User: The target is the SSB domain of single-stranded DNA-binding protein from Rickettsia prowazekii, and the binder is an antibody Fv.

Target: LNKVILIGNVGRDPEIRTTGEGKKIINLSLATTETWKDRITSERKERTEWHRVVIFSEGLVSIVERYVTKGSKLYIEGSLQTRKWNDNSGQEKYTTEVVLQNFNSQL

Starting design: VH: QVQLVQSGAEVKKPGASVKVSCKAFGYDSYYSMIHWVRQAPGQGLEWVGWIITPGGPTNYAQKFQGRVTMTRDTSISTAYMELSRLRSDDTAVYYCARGVGITLALQIWGQGTMVTVSS VL: DIQMTQSPSSVSASVGDRVTIACRASESIIFGLNWYQQRPGKAPQLLIYAVDFLQSGVPSRFSGSGSGTDFTLTINSLQPEDFATYYCQQSSLETSTFGGGTKLEIK

Predicted structure:
Amino acid sequence: LNKVILIGNVGRDPEIRTTGEGKKIINLSLATTETWKDRITSERKERTEWHRVVIFSEGLVSIVERYVTKGSKLYIEGSLQTRKWNDNSGQEKYTTEVVLQNFNSQL
Amino acid sequence: QVQLVQSGAEVKKPGASVKVSCKAFGYDSYYSMIHWVRQAPGQGLEWVGWIITPGGPTNYAQKFQGRVTMTRDTSISTAYMELSRLRSDDTAVYYCARGVGITLALQIWGQGTMVTVSS
Amino acid sequence: DIQMTQSPSSVSASVGDRVTIACRASESIIFGLNWYQQRPGKAPQLLIYAVDFLQSGVPSRFSGSGSGTDFTLTINSLQPEDFATYYCQQSSLETSTFGGGTKLEIK
């Protein structure tokens, strides 16, 4: 099982890219914020995590392109994928992304 | 295909509680946002709330706050809605439905569970 | 909460007619506006999501339009199987509200 559910806010306007095959995809930066009370001080605490989200689904790309901007609150379901790439100095790098591939395109 | 199958019809007296189940079948059956929607006889649709994971988060329509509890058991792919302190105007068909994607549109619906509250 | 007012409450039409159904929201909606069809004795079924996106398997004679507070479902060339009740829905993480429904009867 590889499933990720996030509710968060878009950190900047979505970035549209075109693959080598001519297909549109979207890159999003999504922020999730945890809040809690410190057990000892009763102060409210927050922690924000940033997630790289990649959208391959044509249906979702169309909706996001038309309606989603910085600050938009989204519910997403996707999967974790880690890709390898080389930087300019030839070092191998790894990036973990939440990937949205199908917008329930099955009948 | 994803399917939602609900528990059978219930007849209850005022003041009782009812717990309706909704079992998901298909390859996307473990985690999804499940909504509950009811429809009184001859009436329109009324949203009750949603649940994502066991233990929450949940969100209930204000009308049902304090009377509804939504839970789920992902080990058996089943969501539950319990409505307490039943009254006659709670008589309705209760649907579970799967909210999908960023639109939260209700793409997949259960068959409905008739709950009748009468003396 | 956002209120959804749907009109007309019922309409009679013949096979082949063009039918429009209106839905008005008490507050602006960006994209969380969906349409459902409910045949007698059956659960509702999604027709249109995000204002004008057609759900998979729904005939192209169905279309949606609108923005802000005013939205429309259109059925071109009405078919016998289109006899049903239609609901609009405002959907968000915070709340969800359905219109009162429009019963479509075929003469």

How does the design sit?

Expert: All structures and binding outcomes here are computational estimates, and none has been measured. Numbering is sequential along each chain, and binder residues are marked heavy or light.

Heavy M33, heavy I52, heavy L104 and light L93 gather around Y75 on a target strand. Nearby, heavy R98 pairs with target E77, and light E94 with target K73. Light CDR1 and CDR2 cover the target helix bearing S62, I63, R66 and Y67. This design is the first incumbent, against which a mutant is judged.

User: Are heavy R to W at position 98 and I to W at position 102 bad news for binding?

Expert: Yes, predicted binding suffers badly. In CDR3, heavy R98 forms a salt bridge with target E77, while heavy I102 rests against target I63 and L74. The mutant cannot be placed reliably, so lost charge pairing and excess bulk are only plausible causes.

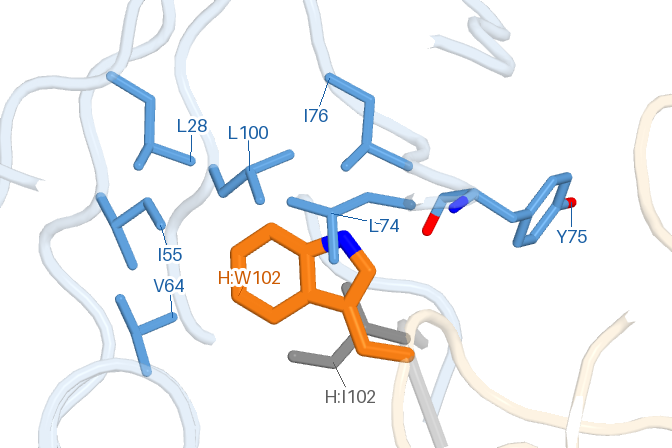
Heavy I to W at position 102, with the old side chain gray, the new one orange and target residues, including V64, L74 and I76, blue. Only one of the repeated predictions is pictured each time, with dashes for its possible hydrogen bonds; the text follows the consensus of the predictions, so the two can differ.

User: Should heavy Y to P at position 31, V to A at position 100 and Q to I at position 107 enhance or reduce affinity?

Expert: Neither is expected. Heavy P31 gives up packing on target L1 and K3, and heavy I107 loses the hydrogen bond to target N104. Neighbours may compensate, as heavy Y30 bonds to target K3 and heavy A100 meets target L107.

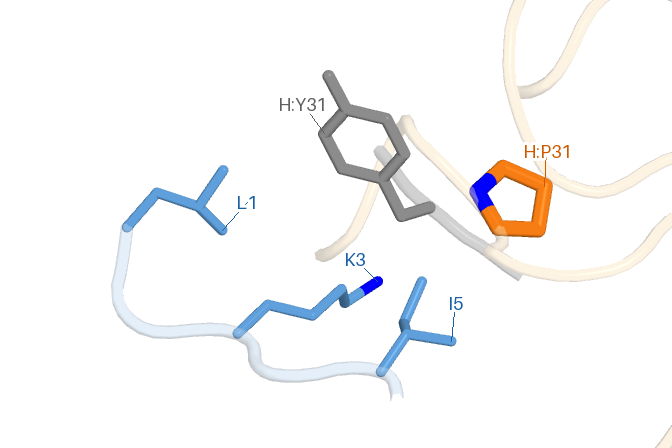
Heavy Y to P at position 31, beside target L1, K3 and I5.

User: Do heavy Y to Q at position 27, heavy Q to F at position 107 and light E to Q at position 94 tighten or loosen the complex?

Expert: Neither; the modelled complex is about as tight. Heavy Q27 stays peripheral, and heavy F107 trades target N104 for F103. Uncharged light Q94 loses the salt bridge to target K73, suggesting that pairing is dispensable here.

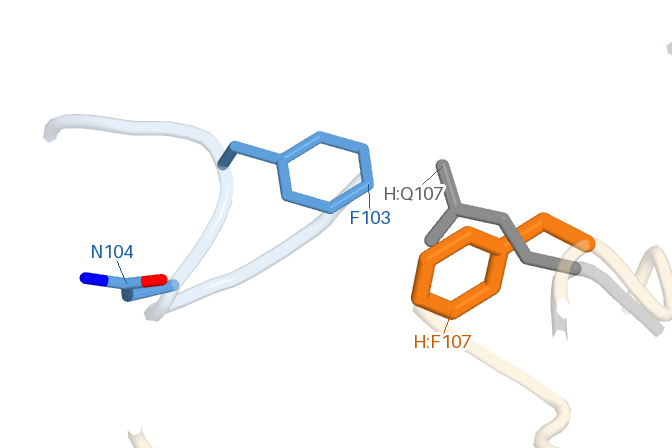
Heavy Q to F at position 107, near target F103 and N104.

User: Is binding better after heavy Y to F at position 31 and light I to R at position 30?

Expert: Slightly better, by prediction, and this mutant becomes the incumbent. Heavy F31 still lies against target L1 and K3 but loses a backbone hydrogen bond. Light R30 only grazes target Y67, where isoleucine packs. Heavy D28 gains packing on target K3, but the contacts do not clearly explain the improvement.

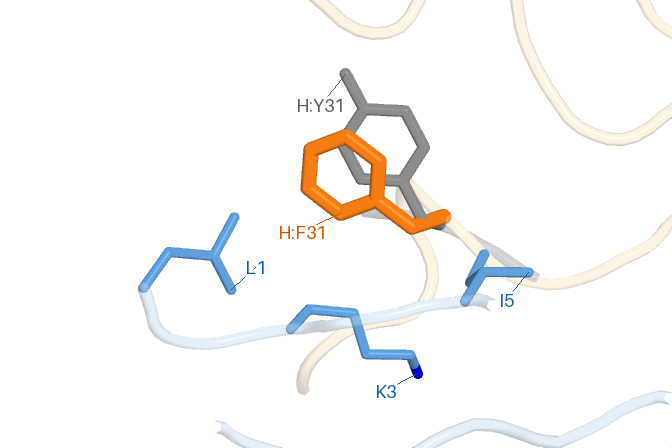
Heavy Y to F at position 31, beside target L1, K3 and I5.

User: Do heavy D to T at position 28, heavy G to P at position 101 and light F to Y at position 53 hurt binding?

Expert: No, predicted binding rises, and all three carry forward. Where glycine hardly reaches the target, heavy P101 lies along its strand at Y75, I76 and E77, and heavy I102 gains a backbone-to-backbone hydrogen bond with target Y75. Proline may stiffen CDR3 in a shape suited to that pairing. The light Y53 hydroxyl adds hydrogen bonds to target S62 and R66, while heavy T28 exchanges a salt bridge with target K3 for packing on Q106. No mutation can take sole credit.

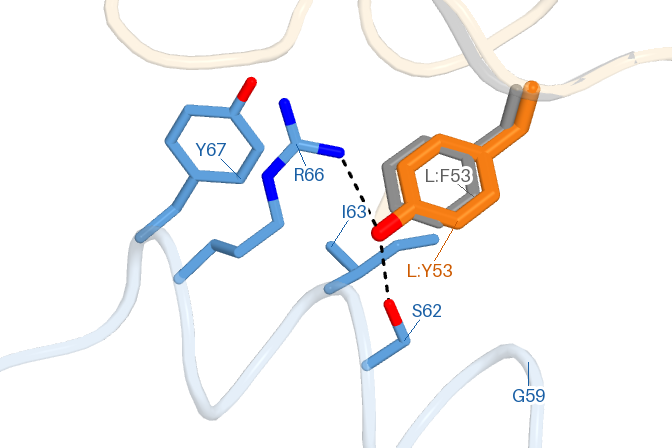
Light F to Y at position 53, beside target S62, I63 and R66.

User: What is expected of affinity with heavy F to I at position 31, G to A at position 99 and Q to I at position 107?

Expert: Little change is expected. Heavy I31 lets go of target L1, K3 and I5, and heavy A99 remains marginal. New hydrogen bonds from heavy S32, and heavy I107 packing on target Q106 and L107, may offset the loss.

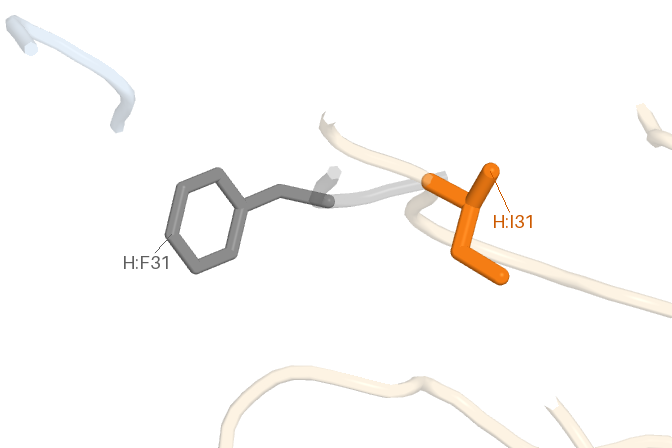
Heavy F to I at position 31, with the old binder laid onto the new pose and no target residue close enough to draw.

User: Is the complex tighter or looser with heavy P to R at position 101, I to Y at position 102 and L to E at position 104?

Expert: Far looser in the model. The pose shifts, all three positions leave target Y75, and heavy R98 loses its salt bridge. Heavy Y102 moves to target S57, G59 and L60. Charged replacements probably suit the contacts around the target's aromatic ring poorly.

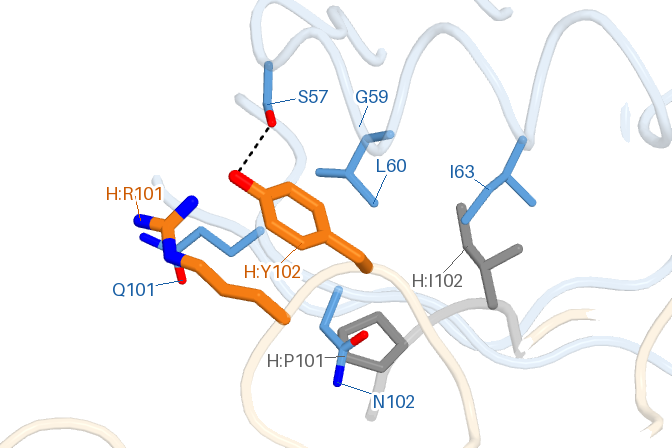
Heavy P to R at position 101 and I to Y at position 102, near target S57, L60 and N102, with the old binder laid onto the new pose.

User: Does binding improve with heavy V to A at position 100, light F to M at position 31 and light Y to F at position 53?

Expert: No, it is predicted to stay level. Heavy position 100 remains marginal, and light M31 covers target I63 and Y67 as phenylalanine does. Light F53 keeps its packing without the hydrogen bonds, suggesting the ring matters more than the hydroxyl.

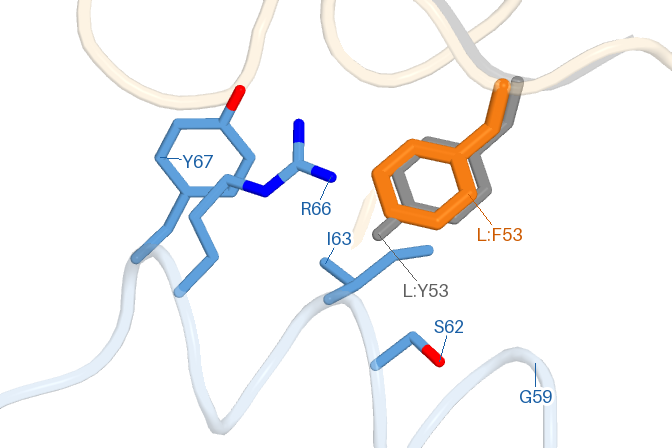
Light Y to F at position 53, beside target S62, I63 and R66.

User: Are heavy T to W at position 103, light F to I at position 31 and light Y to L at position 53 bad news?

Expert: Yes, predicted binding falls sharply. Heavy T103 just brushes target I63, whereas tryptophan presses against target L60, I63, V64 and F103 in a shifted pose. Light L53 loses target S62 and R66, and light I31 loses target I63. Added bulk and missing rings may together unseat the binder from the helix.

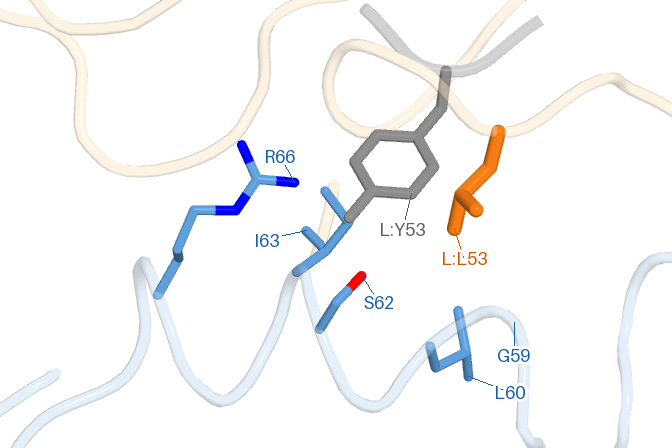
Light Y to L at position 53, near target G59, L60 and I63.

User: Should heavy F to P at position 31, S to G at position 32 and V to A at position 100 raise or lower affinity?

Expert: Neither is expected. Heavy P31 loses the ring's contacts, but heavy S29 takes up target K3, so CDR1 appears adaptable. The other two positions only skim the target before and after.

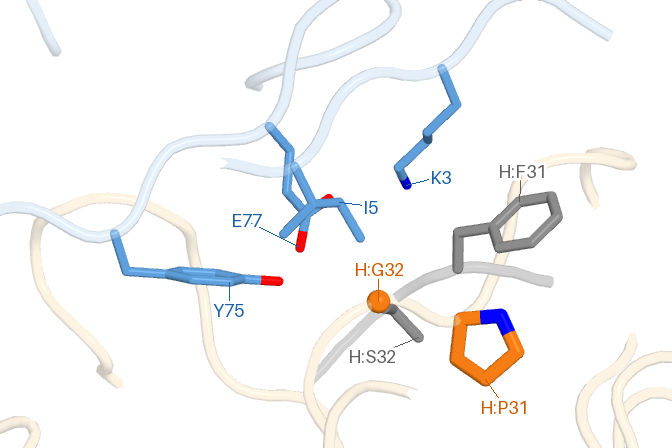
Heavy F to P at position 31 and S to G at position 32, near target K3, I5, Y75 and E77, with the old binder laid onto the new pose.

User: Do heavy F to R at position 31, M to V at position 33 and P to M at position 101 tighten or loosen the complex?

Expert: They loosen the modelled complex. Heavy R31 preserves its packing and heavy M101 reaches further, to target L60 and L100. However, heavy V33 loses a hydrogen bond to target Y75, and heavy R98 parts from target E77. Those polar losses may outweigh the extra packing.

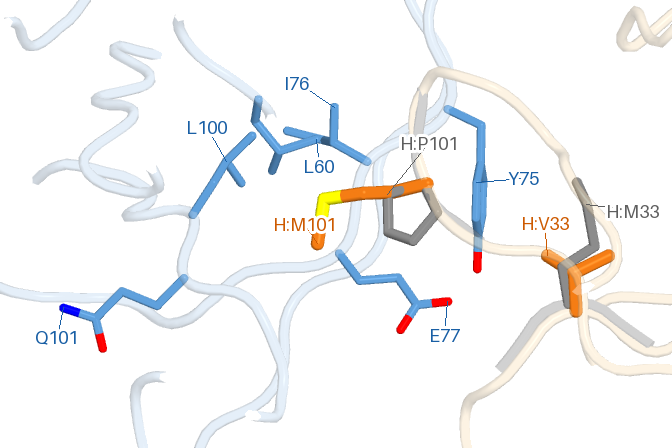
Heavy P to M at position 101 and M to V at position 33, beside target Y75, I76 and E77.

User: Is binding better after heavy F to I at position 31 and Q to I at position 107?

Expert: No, about the same in the prediction. Heavy I31 leaves target K3 and I5, which heavy Y30 and S32 cover instead. Heavy position 107 has no lasting contact either way.

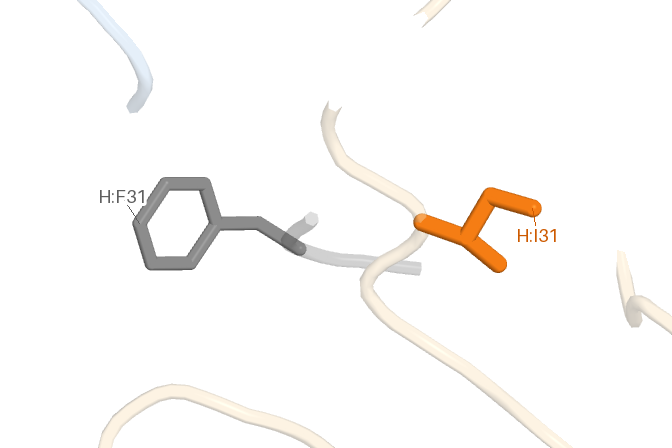
Heavy F to I at position 31, with the old binder overlaid on the new pose and no target residue within drawing range.

User: Does binding suffer with heavy I to M at position 102, light Y to H at position 53 and light L to D at position 93?

Expert: Yes, greatly in the model, and the pose shifts. Heavy M102 keeps the backbone bond to target Y75, but light H53 loses target R66. Light D93 abandons leucine's contacts with target I7, K73 and Y75, plausibly because a short, charged side chain cannot replace nonpolar packing.

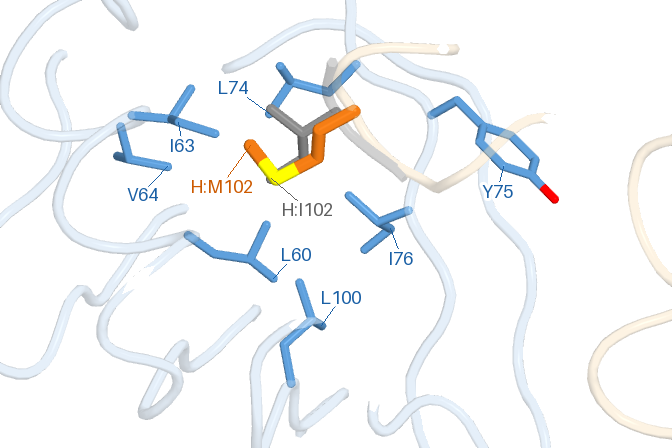
Heavy I to M at position 102, among target L60, V64, L74 and Y75.

User: Would heavy Y to H at position 27, I to M at position 52 and R to K at position 98 enhance or reduce affinity?

Expert: Neither is expected. Heavy H27 moves from target Q106 to L107. The other mutations conserve the chemistry: heavy M52 still covers target I5, I7 and Y75, and heavy K98 still offers target E77 a positive charge.

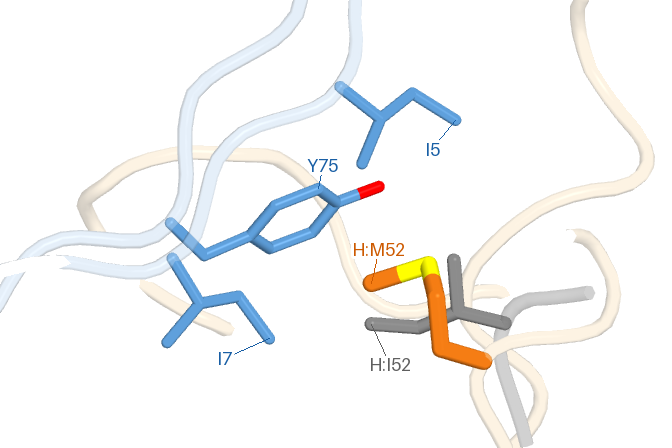
Heavy I to M at position 52, beside target I5, I7 and Y75.

User: Does the complex tighten or loosen with heavy I to V at position 52, light R to G at position 30 and light F to Y at position 31?

Expert: Neither, in the model. The shorter heavy V52 loses target I7 but holds I5 and Y75, and light Y31 preserves the helix packing. Light G30 drops arginine's hydrogen bonds to target Y67 and T69, which therefore seem optional.

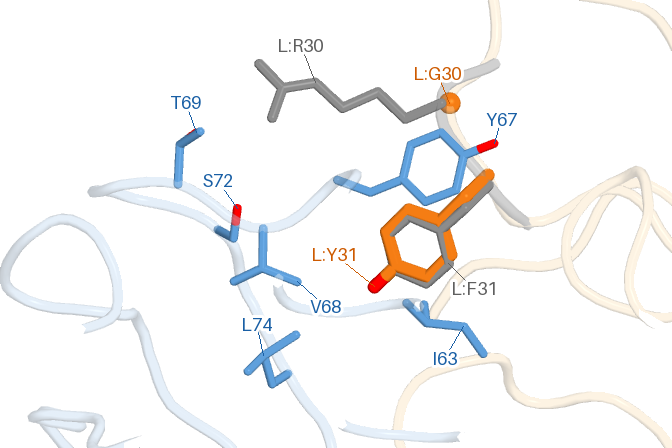
Light F to Y at position 31 and R to G at position 30, near target I63, Y67 and T69.

User: Is binding better with heavy F to I at position 31, T to I at position 53 and T to V at position 103?

Expert: No, predicted binding is essentially unchanged. Heavy I31 retains only a glancing contact with target K3, and heavy I53 sits clear of the target. Heavy V103, close to threonine in size, settles against target I63.

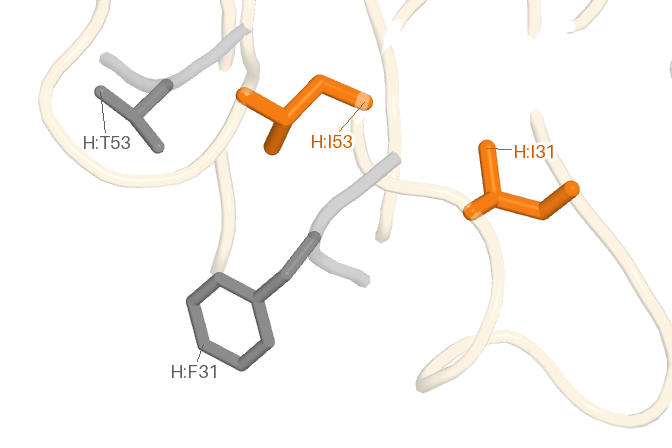
Heavy F to I at position 31 and T to I at position 53, with the old binder laid onto the new pose and no target residue near enough to draw.

User: Are heavy V to A at position 100 and Q to I at position 107 bad news?

Expert: No, the prediction is neutral, probably because neither position engages the target much before or after.

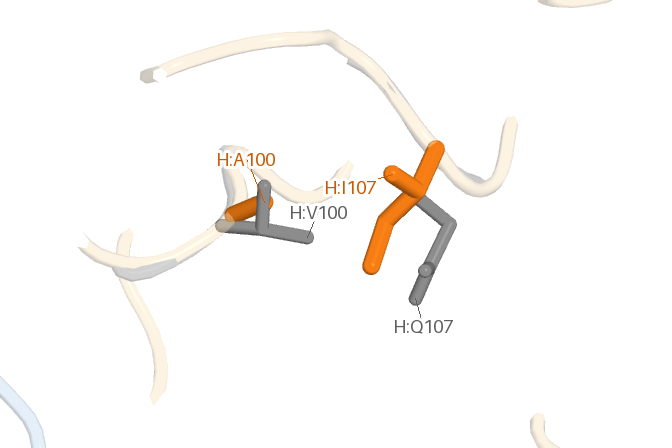
Heavy V to A at position 100 and Q to I at position 107, with no target residue near enough to draw.

User: Should heavy S to G at position 32, light R to I at position 30 and light Y to F at position 53 raise or lower affinity?

Expert: Neither is expected. Heavy position 32 stays in faint contact. Both light mutations remove hydrogen bonds, but light I30 leans on target Y67 and light F53 stays on the helix, where packing apparently suffices.

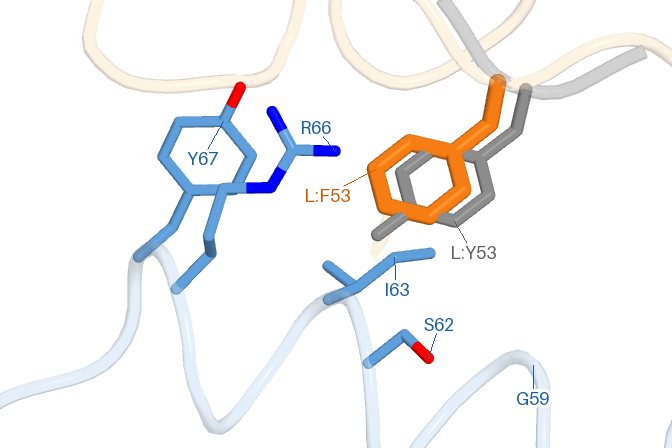
Light Y to F at position 53, near target S62, I63, R66 and Y67.

User: Is binding better after heavy S to G at position 32, P to L at position 57 and G to A at position 99?

Expert: Slightly better, by prediction, making this the incumbent. Heavy L57 in CDR2 newly brushes target I7, while heavy G32 and A99 remain marginal. Heavy F31 gains a backbone hydrogen bond to target K3 and heavy P54 meets target I5, though heavy P101 loses packing on target Y75. The loops may settle differently, but no mutation is isolated.

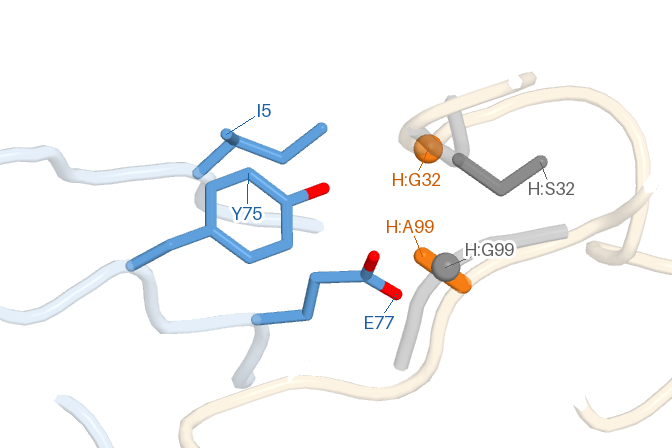
Heavy S to G at position 32 and G to A at position 99, near target I5, Y75 and E77.

User: Which design ranks highest overall?

Expert: That incumbent, predicted to bind far better than the start. It carries heavy T28, F31, G32, L57, A99 and P101, with light R30 and Y53.

Its sequence: VH: QVQLVQSGAEVKKPGASVKVSCKAFGYTSYFGMIHWVRQAPGQGLEWVGWIITPGGLTNYAQKFQGRVTMTRDTSISTAYMELSRLRSDDTAVYYCARAVPITLALQIWGQGTMVTVSS VL: DIQMTQSPSSVSASVGDRVTIACRASESIRFGLNWYQQRPGKAPQLLIYAVDYLQSGVPSRFSGSGSGTDFTLTINSLQPEDFATYYCQQSSLETSTFGGGTKLEIK

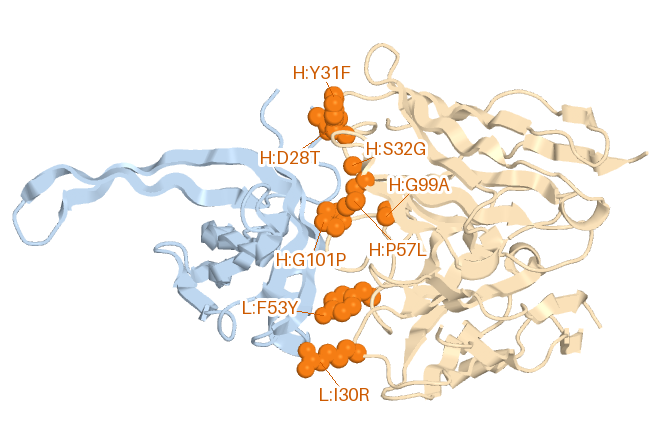
The whole final complex, with the target pale blue, the binder pale orange and side chains that differ from the start as orange spheres.

User: What does this target want from a binder?

Expert: Mutations come in groups, so preferences at single positions are inferences. Along the target's Y75 strand, the predictions favor heavy P101, backbone pairing from heavy I102, and a positive side chain at heavy 98 facing target E77. They also favor nonpolar side chains at heavy 33, 52 and 104 and light 93. On the target helix, they favor F or Y at light 53, an aromatic residue or M at light 31, and a small T or V at heavy 103. Heavy 31, 100 and 107 and light 30 are forgiving.

The predictions argue against bulky aromatics at heavy 98, 102 or 103, acidic residues at heavy 104 or light 93, long side chains at heavy 101, and L or H at light 53.